Editing a minibinder against a Lactobacillus LytTR protein

The target was a LytTR family DNA-binding domain-containing protein from an unclassified Lactobacillus, or possibly one domain of it.

Target sequence: MLVKFNIDPQFKPTWIAINTDKKTTKLEKMACSIKHLVNDWQIQGSRNNQIKMIPLYEITRFYTQNKYVVCEAGGQTYRIKARIYELNNSLPPNTFIQISSSEIVSLASIDSLTLTKTGCYQVNLTTGETTFTSRRYMQKLRKEFLQ

Starting binder: QRYELEIPVDPPAPDDAIDDFLLRLFMMVFYFAANIARAGLSDEEIRRRLEAFRARLRRFAARARRRTGGRFRVRATIRRRQ

Backbone model:
């Protein structure tokens, strides 16, 4: 299979094509997963008294800020009406990872990990921002990125 | 100008690990696409972000190859079209 990603202003809105000589059960399962990722996997957030449905693939991370859970997406921060543990239980598997009691990070937004003196990881995000694991959560993150 | 990112993926026999890496690959691609779609990026900035994404894909590919015994392979090629 070849995945081609074409970047051109003429492709607004973004669309996906699957080109095949034969429709198979595996291609149908894959197409269904992509459809969910693009169309169905989204969360409601609020900003400036406006409500927006935010695709999960746009989200860098969820974290607590001033007693609220927020997410970062597209350079903006949105308030989310859910607790961190609720998000961790409801987000699609293998898309996000909890790195502390107060923070969940998109696997797609992690650029690299840096081992600290205390044996936890500094998480370097594609945004240029950094954050840190806590001891309880570092084992799963290490397994996903180093092993 | 137009850019093309090609990612050859060999979908092998059914395996939960292969399906998980495919989902993560698509998440990475759509996350990157959302970041590139921002207005005002110059051609040079888009190219720089494509190279950074290619580097991330190479690291992802190394993990995927290790975790799947070489059955899942990913590489990225950047081409300017037109």
């Amino acid at each position: 299979m070849l995945v081609k990603f074409n970047i051109d202003p003429q492709f607004k809105p973004t669309w996906i094509a699957i080109n095949t000589d034969k429709k198979t059960t595996k291609l149908e399962k894959m197409a269904c997963s992509i459809k969910h990722l693009v169309n169905d996997w989204q969360i409601q957030g609020s900003r400036n008294n406006q409500i927006k449905m935010i695709p999960l693939y746009e989200i860098t991370r969820f974290y607590t800020q001033n007693k609220y859970v927020v997410c970062e997406a597209g350079g903006q921060t949105y308030r989310i009406k859910a607790r961190i543990y609720e998000l961790n239980n409801s987000l699609p598997p293998n898309t996000f990872i909890q790195i502390s009691s107060s923070e969940i990070v998109s696997l797609a937004s992690i650029d690299s990990l840096t081992l600290t003196k205390t044996g936890c990881y500094q998480v370097n995000l594609t945004t240029g921002e950094t954050t840190f694991t806590s001891r309880r959560y570092m084992q799963k993150l290490r397994k996903e990125f180093l092993q | 100008q137009r850019y093309e990112l090609e990612i050859p993926v060999d979908p092998p026999a059914p395996d939960d690990a292969i399906d998980d890496f495919l989902l993560r690959l698509f998440m990475m691609v759509f996350y990157f696409a959302a970041n590139i779609a921002r207005a005002g990026l110059s051609d040079e900035e888009i190219r720089r972000r494509l190279e950074a994404f290619r580097a991330r894909l190479r690291r992802f590919a190394a993990r995927a190859r290790r975790r799947t015994g070489g059955r899942f392979r990913v590489r990225a090629t950047i081409r300017r079209r037109q």

Every structure and binding effect described here was predicted by computation, not measured.

The first variant made the binder edits L5->N and M27->V. L5 had paired backbones with target F5, and M27 had rested against target L37, Y57 and T95. Following these edits, the binder was predicted to bind far more weakly. No reliable bound structure emerged. Lost hydrophobic contact at either position was a plausible cause, and the starting design remained the running best.

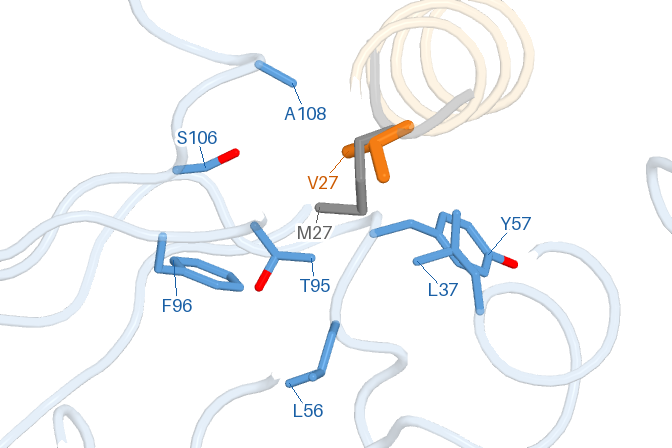
M27->V near target L37, Y57 and T95, with the old side chain gray, the new one orange and target residues blue. Throughout, dashed lines are the polar contacts of just the one model drawn; a bond that most other predictions lack is treated as absent in the text.

Next came E6->L and P11->L in the binder's first strand, where E6 had lain against target K4 and P11 had grazed target M1. Together, they improved predicted binding and were kept. L6 reached target L2 as well as K4, and L11 settled onto M1, suggesting a gain from covering more nonpolar surface.

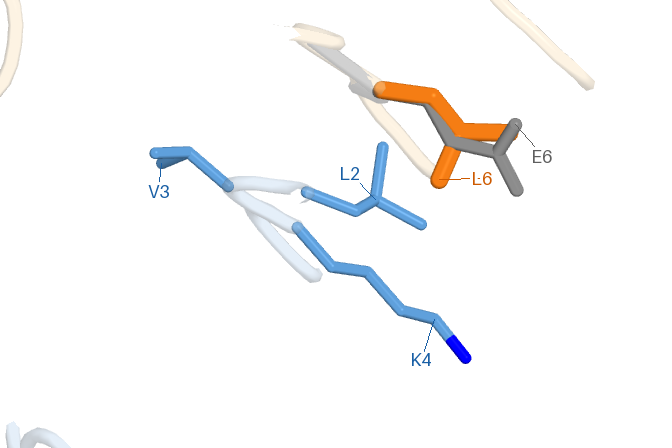
E6->L beside target L2, V3 and K4.

D20->K and L23->I changed the first helix. D20 had hydrogen-bonded to target N94, and L23 had touched target W41 and T95. This binder was expected to stick better than the running best, and replaced it. I23 kept only W41, while K20 stayed beside N94 and formed a salt bridge with target E144. Swapping a negative charge for a positive one near that glutamate may have helped.

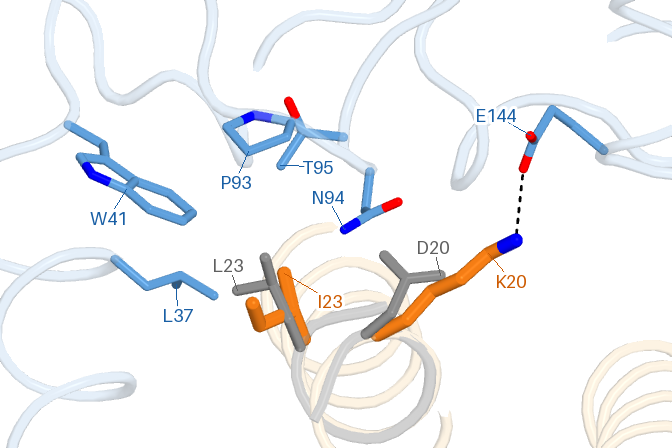
L23->I and D20->K near target W41, N94, T95 and E144.

Another variant combined E4->G, I23->Y and R67->L. E4 had formed a salt bridge with target K4, I23 had touched target W41, and R67 had hydrogen-bonded to the backbone of target Q147. With these edits, modelled binding was far weaker, and they were dropped. Y23 turned to target S33, while the salt bridge and R67's hydrogen bond disappeared. Flexible glycine may also have loosened the strand, but no single edit could be blamed.

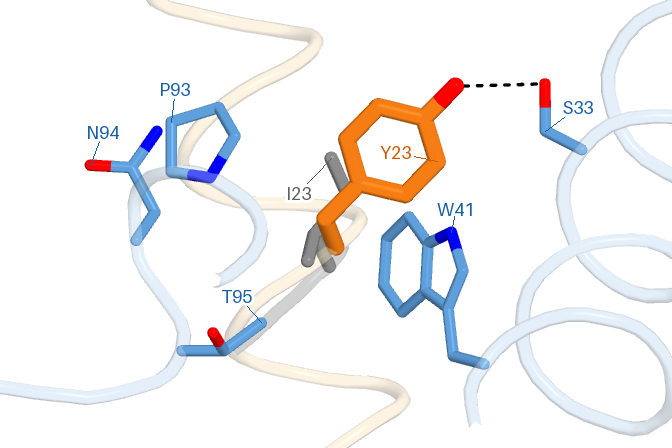
I23->Y near target S33 and W41.

R59->K and R81->V replaced two arginines, the first bonded to the side chain and backbone of target D111, the second skimming target N6. The pair had little effect on predicted binding and was not kept. Neither new residue held a steady contact, so R59's bonds seemed dispensable.

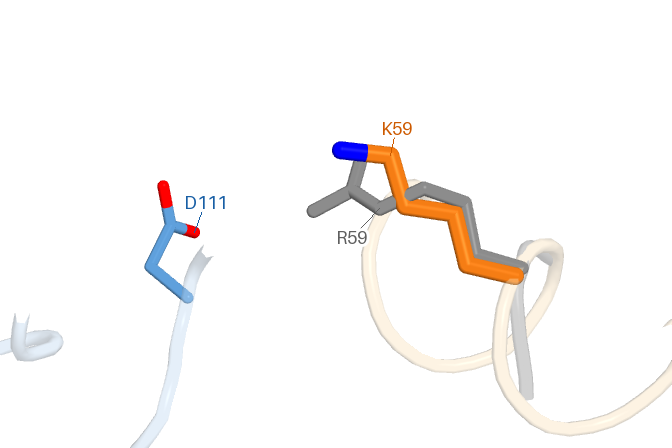
R59->K beside target D111.

I23->H and R67->I revisited the binder positions touching target W41 and Q147. The binder bearing them was predicted to stick worse than the running best. H23 hydrogen-bonded to target S33, I67 let go of Q147, and binder K20 and R59 lost their salt bridges. Either a polar ring at 23 or the missing arginine at 67 could have been responsible, as in the earlier variant at these positions.

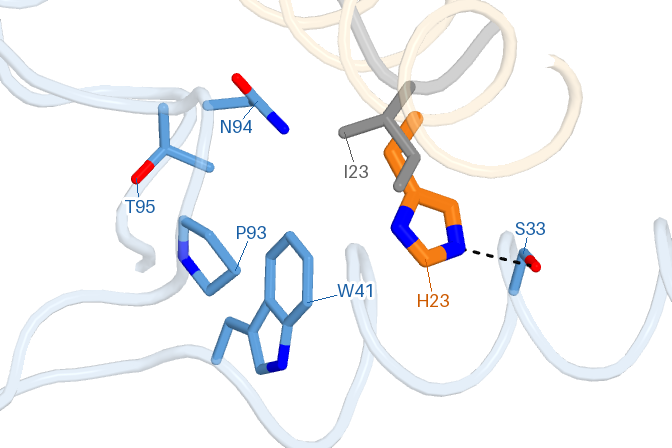
I23->H near target S33 and W41.

Q1->G removed the binder's first side chain, which had brushed target I7, D8 and P9. Afterward, computed binding was about as strong as before, and the running best stood. G1 made no lasting contact, suggesting that those light touches mattered little.

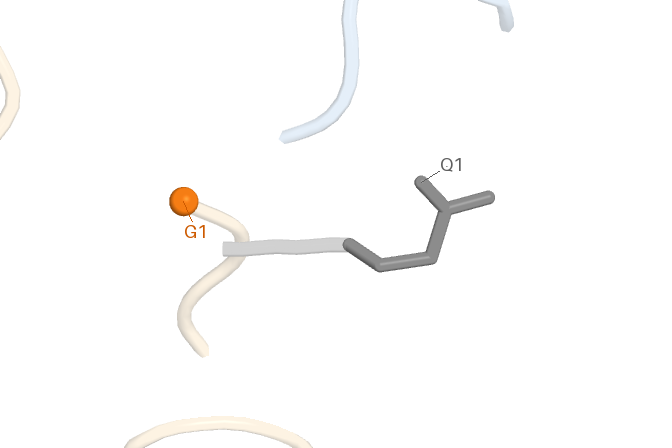
Q1->G, with the old binder laid onto the new pose and no target residue close enough to draw.

R24->H came with R66->L. R24 had contacted target N94, L107 and the backbone of E144, while R66 had just reached target L146. The edits left predicted binding essentially unchanged and were set aside. H24 kept only L107, and L66 had no steady partner. New contacts from binder F32 and L50 to the target strand may have compensated.

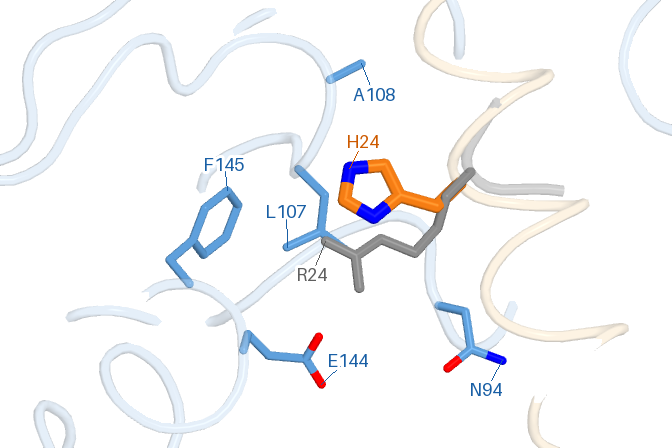
R24->H among target N94, L107 and E144.

F30->L shrank a side chain nestled among target I16, L37, V38 and Y57. This binder was expected to stick about as well as the running best, which stayed in place. L30 retained V38 and Y57, so an aromatic ring appeared unnecessary in this largely hydrophobic patch.

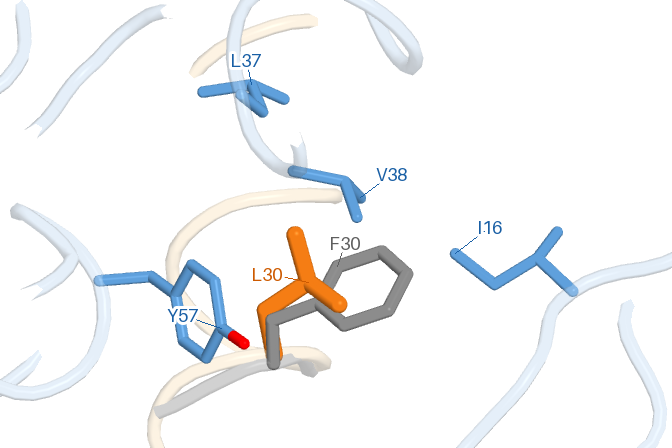
F30->L among target I16, L37, V38 and Y57.

F30->I changed the residue in that same patch, alongside A13->Q in a loop lightly touching target K26. Following these edits, the binder was predicted to bind more weakly. Q13 had no steady contact, I30 kept target L37 and Y57, and binder I23 and M27 lost target W41. Isoleucine branches closer to the backbone than leucine and may have fitted this helix position less well, though it was not tried alone.

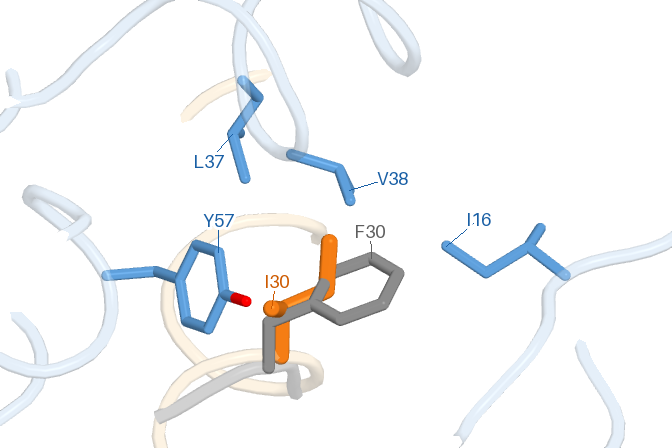
F30->I among target I16, L37, V38 and Y57.

E4->P and Y31->N came next. E4 had paired with target K4, while Y31 had lain against target Y57, E58, A108 and S109 and hydrogen-bonded to T60 and T126. The edits impaired modelled binding and were discarded. The binder shifted, with P4 meeting target N6 and W15, and N31 bonding only to the backbone of Y57. Backbone hydrogen bonds to target M1, V3 and F5 vanished, plausibly because proline, rigid and lacking an amide hydrogen, disrupted the strand.

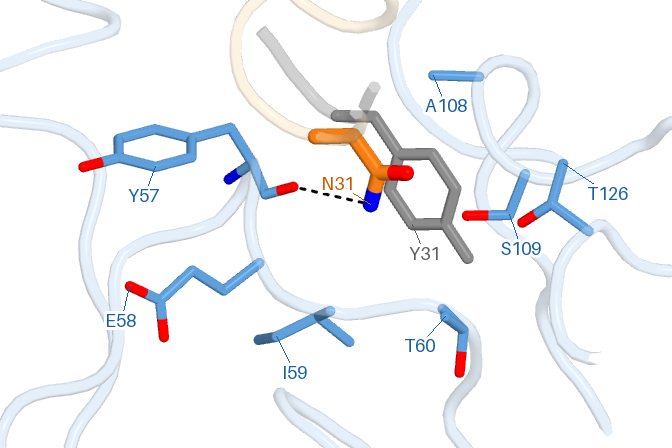
Y31->N near target Y57, T60, A108 and T126.

A13->Q returned with A34->F. Both alanines had made only glancing contacts, A13 with target K26 and A34 with target Y57 and E58. The resulting binder was predicted to stick about as well as the running best and was not adopted. F34 pressed against target Y57, E58 and G74, so there seemed to be room for a ring but little reward.

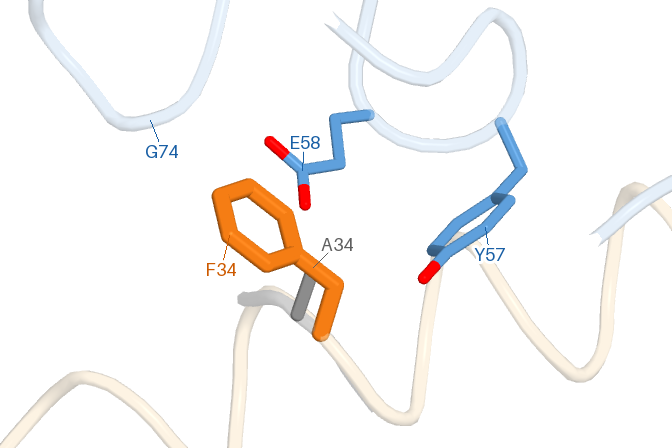
A34->F beside target Y57, E58 and G74.

Q1->N shortened the terminal residue that had skimmed target I7, D8 and P9. Computed binding remained about as strong, leaving the running best unchanged. N1 only grazed I7, again suggesting a peripheral position.

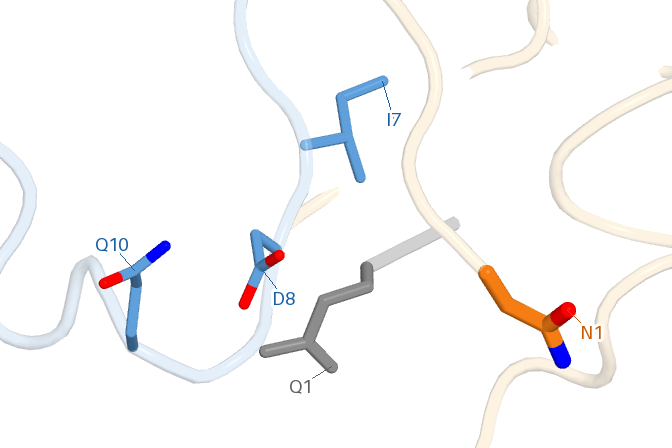
Q1->N near target I7, D8 and Q10.

Y3->F and I23->L altered a residue paired with the backbone of target I7 and another touching target W41. They had no clear effect on predicted binding and were not kept. F3 preserved the backbone bond, which needs no hydroxyl, and L23 regained target T95. Tolerance of the original leucine hinted that D20->K had driven the earlier gain.

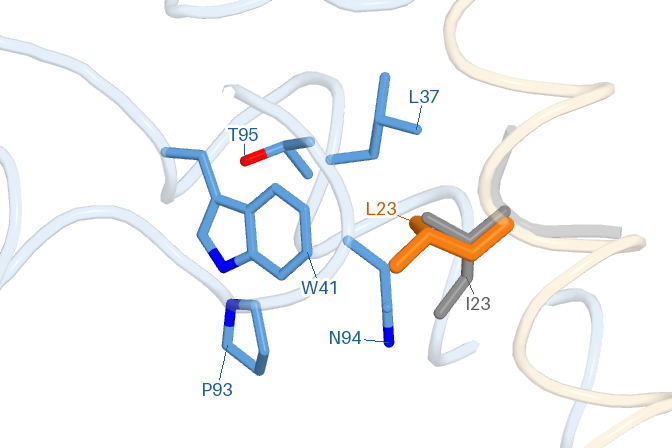
I23->L near target W41 and T95.

P8->E replaced a strand proline that had leaned on target L2. The binder bearing it was predicted to stick better than the running best, and took its place. E8 only brushed target M1 and L2, while binder Y31 drew against target T60. E8's own contacts did not explain the gain; removing proline may have allowed a more regular strand.

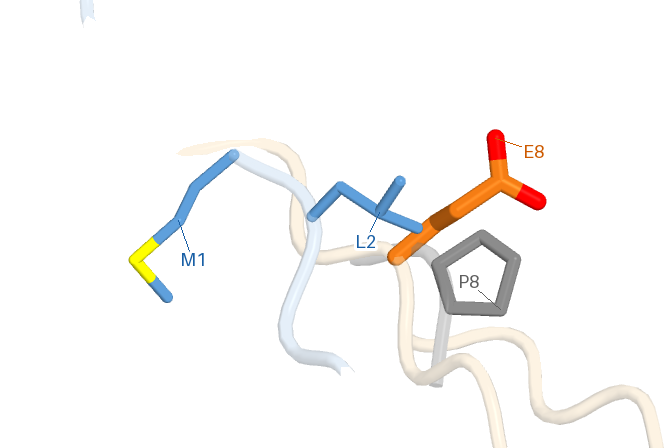
P8->E beside target M1 and L2.

Then came P12->S, R24->I and Y31->N. P12 had grazed target K26, R24 had engaged target N94, L107 and E144, and Y31 had filled its site around target T60 and T126. Following these edits, predicted binding was about as strong as before, and none was carried forward. S12 had no steady partner, I24 lay against target L107 and A108, and N31 bonded to the backbone of target Y57. Losing the tyrosine was tolerable here, pointing toward E4->P in the earlier setback, although I24 may have compensated.

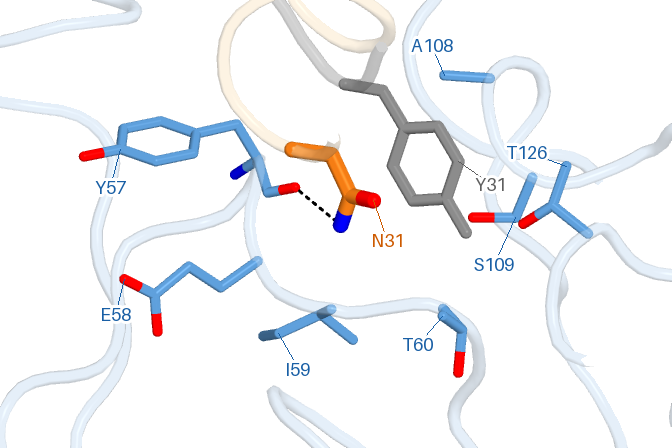
Y31->N beside target Y57, I59, T60 and T126.

Another variant joined Q1->G, R24->Q and F26->T. Q1 now had no steady contact, R24 had a salt bridge to target E144 alongside its N94 and L107 contacts, and F26 had covered target M30 and I34. The edits improved predicted binding, and all were kept. G1 stayed free, Q24 hydrogen-bonded to target N94 and E144, and T26 met target F5, I34 and L37. The strand pairing also slid by two residues, placing binder L5 opposite target I7. The smaller threonine may have permitted this new fit, though its effect was not isolated.

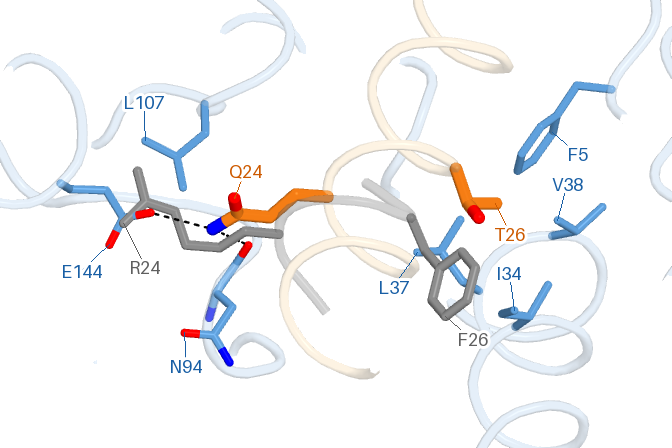
F26->T and R24->Q near target F5, I34, L37, N94 and E144.

E4->S, L6->A and L11->Y changed the realigned strand. E4 had hydrogen-bonded to target N6 beside the like-charged D8, L6 had skimmed target F5 and N6, and L11 had paired with target M1. This binder was expected to stick about as well as the running best and was not retained. S4 gave up both the repulsion and the hydrogen bond, perhaps an even trade. A6 remained marginal, and Y11 kept the pairing while reaching target V3.

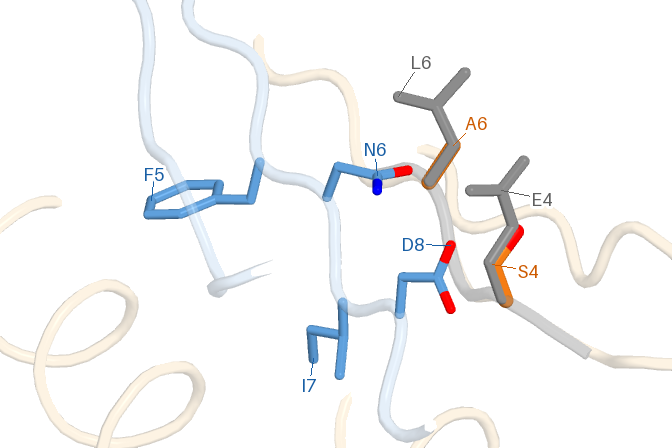
E4->S and L6->A beside target F5, N6, I7 and D8.

The best design carried Q1->G, E6->L, P8->E, P11->L, D20->K, L23->I, R24->Q and F26->T. It was predicted to bind far better than the start, with a confidently modelled interface.

Final binder: GRYELLIEVDLPAPDDAIDKFLIQLTMMVFYFAANIARAGLSDEEIRRRLEAFRARLRRFAARARRRTGGRFRVRATIRRRQ

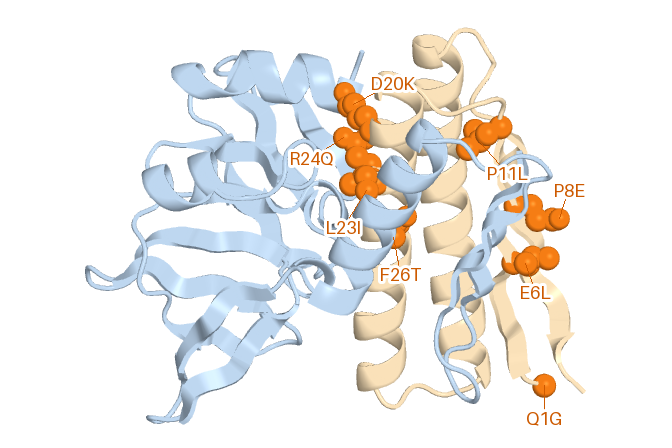
The whole final complex, with the target pale blue, the binder pale orange and side chains that differ from the start as orange spheres.

The predictions favored a binder strand that paired with the target's first strand, with binder L5, I7, V9 and L11 bonded to the backbones of target I7, F5, V3 and M1. Beside it, they favored a largely hydrophobic helix face: isoleucine or leucine at binder position 23, a small threonine at 26, methionine at 27 and phenylalanine or leucine at 30, together covering target I34, L37, V38 and Y57. Binder Y31 made broad contacts but was replaceable in one combination. Around the edge, binder K20 and Q24 suited target N94 and E144, while arginines in the second helix met target D111 and the C-terminal backbone.

The models disfavored glycine or proline at binder position 4, polar rings at 23 combined with loss of R67, L5->N with M27->V, and isoleucine at 30, though all of these came in grouped edits. The one gain traceable to a single edit came from replacing the proline at position 8 with glutamate, consistent with keeping proline out of the pairing strand.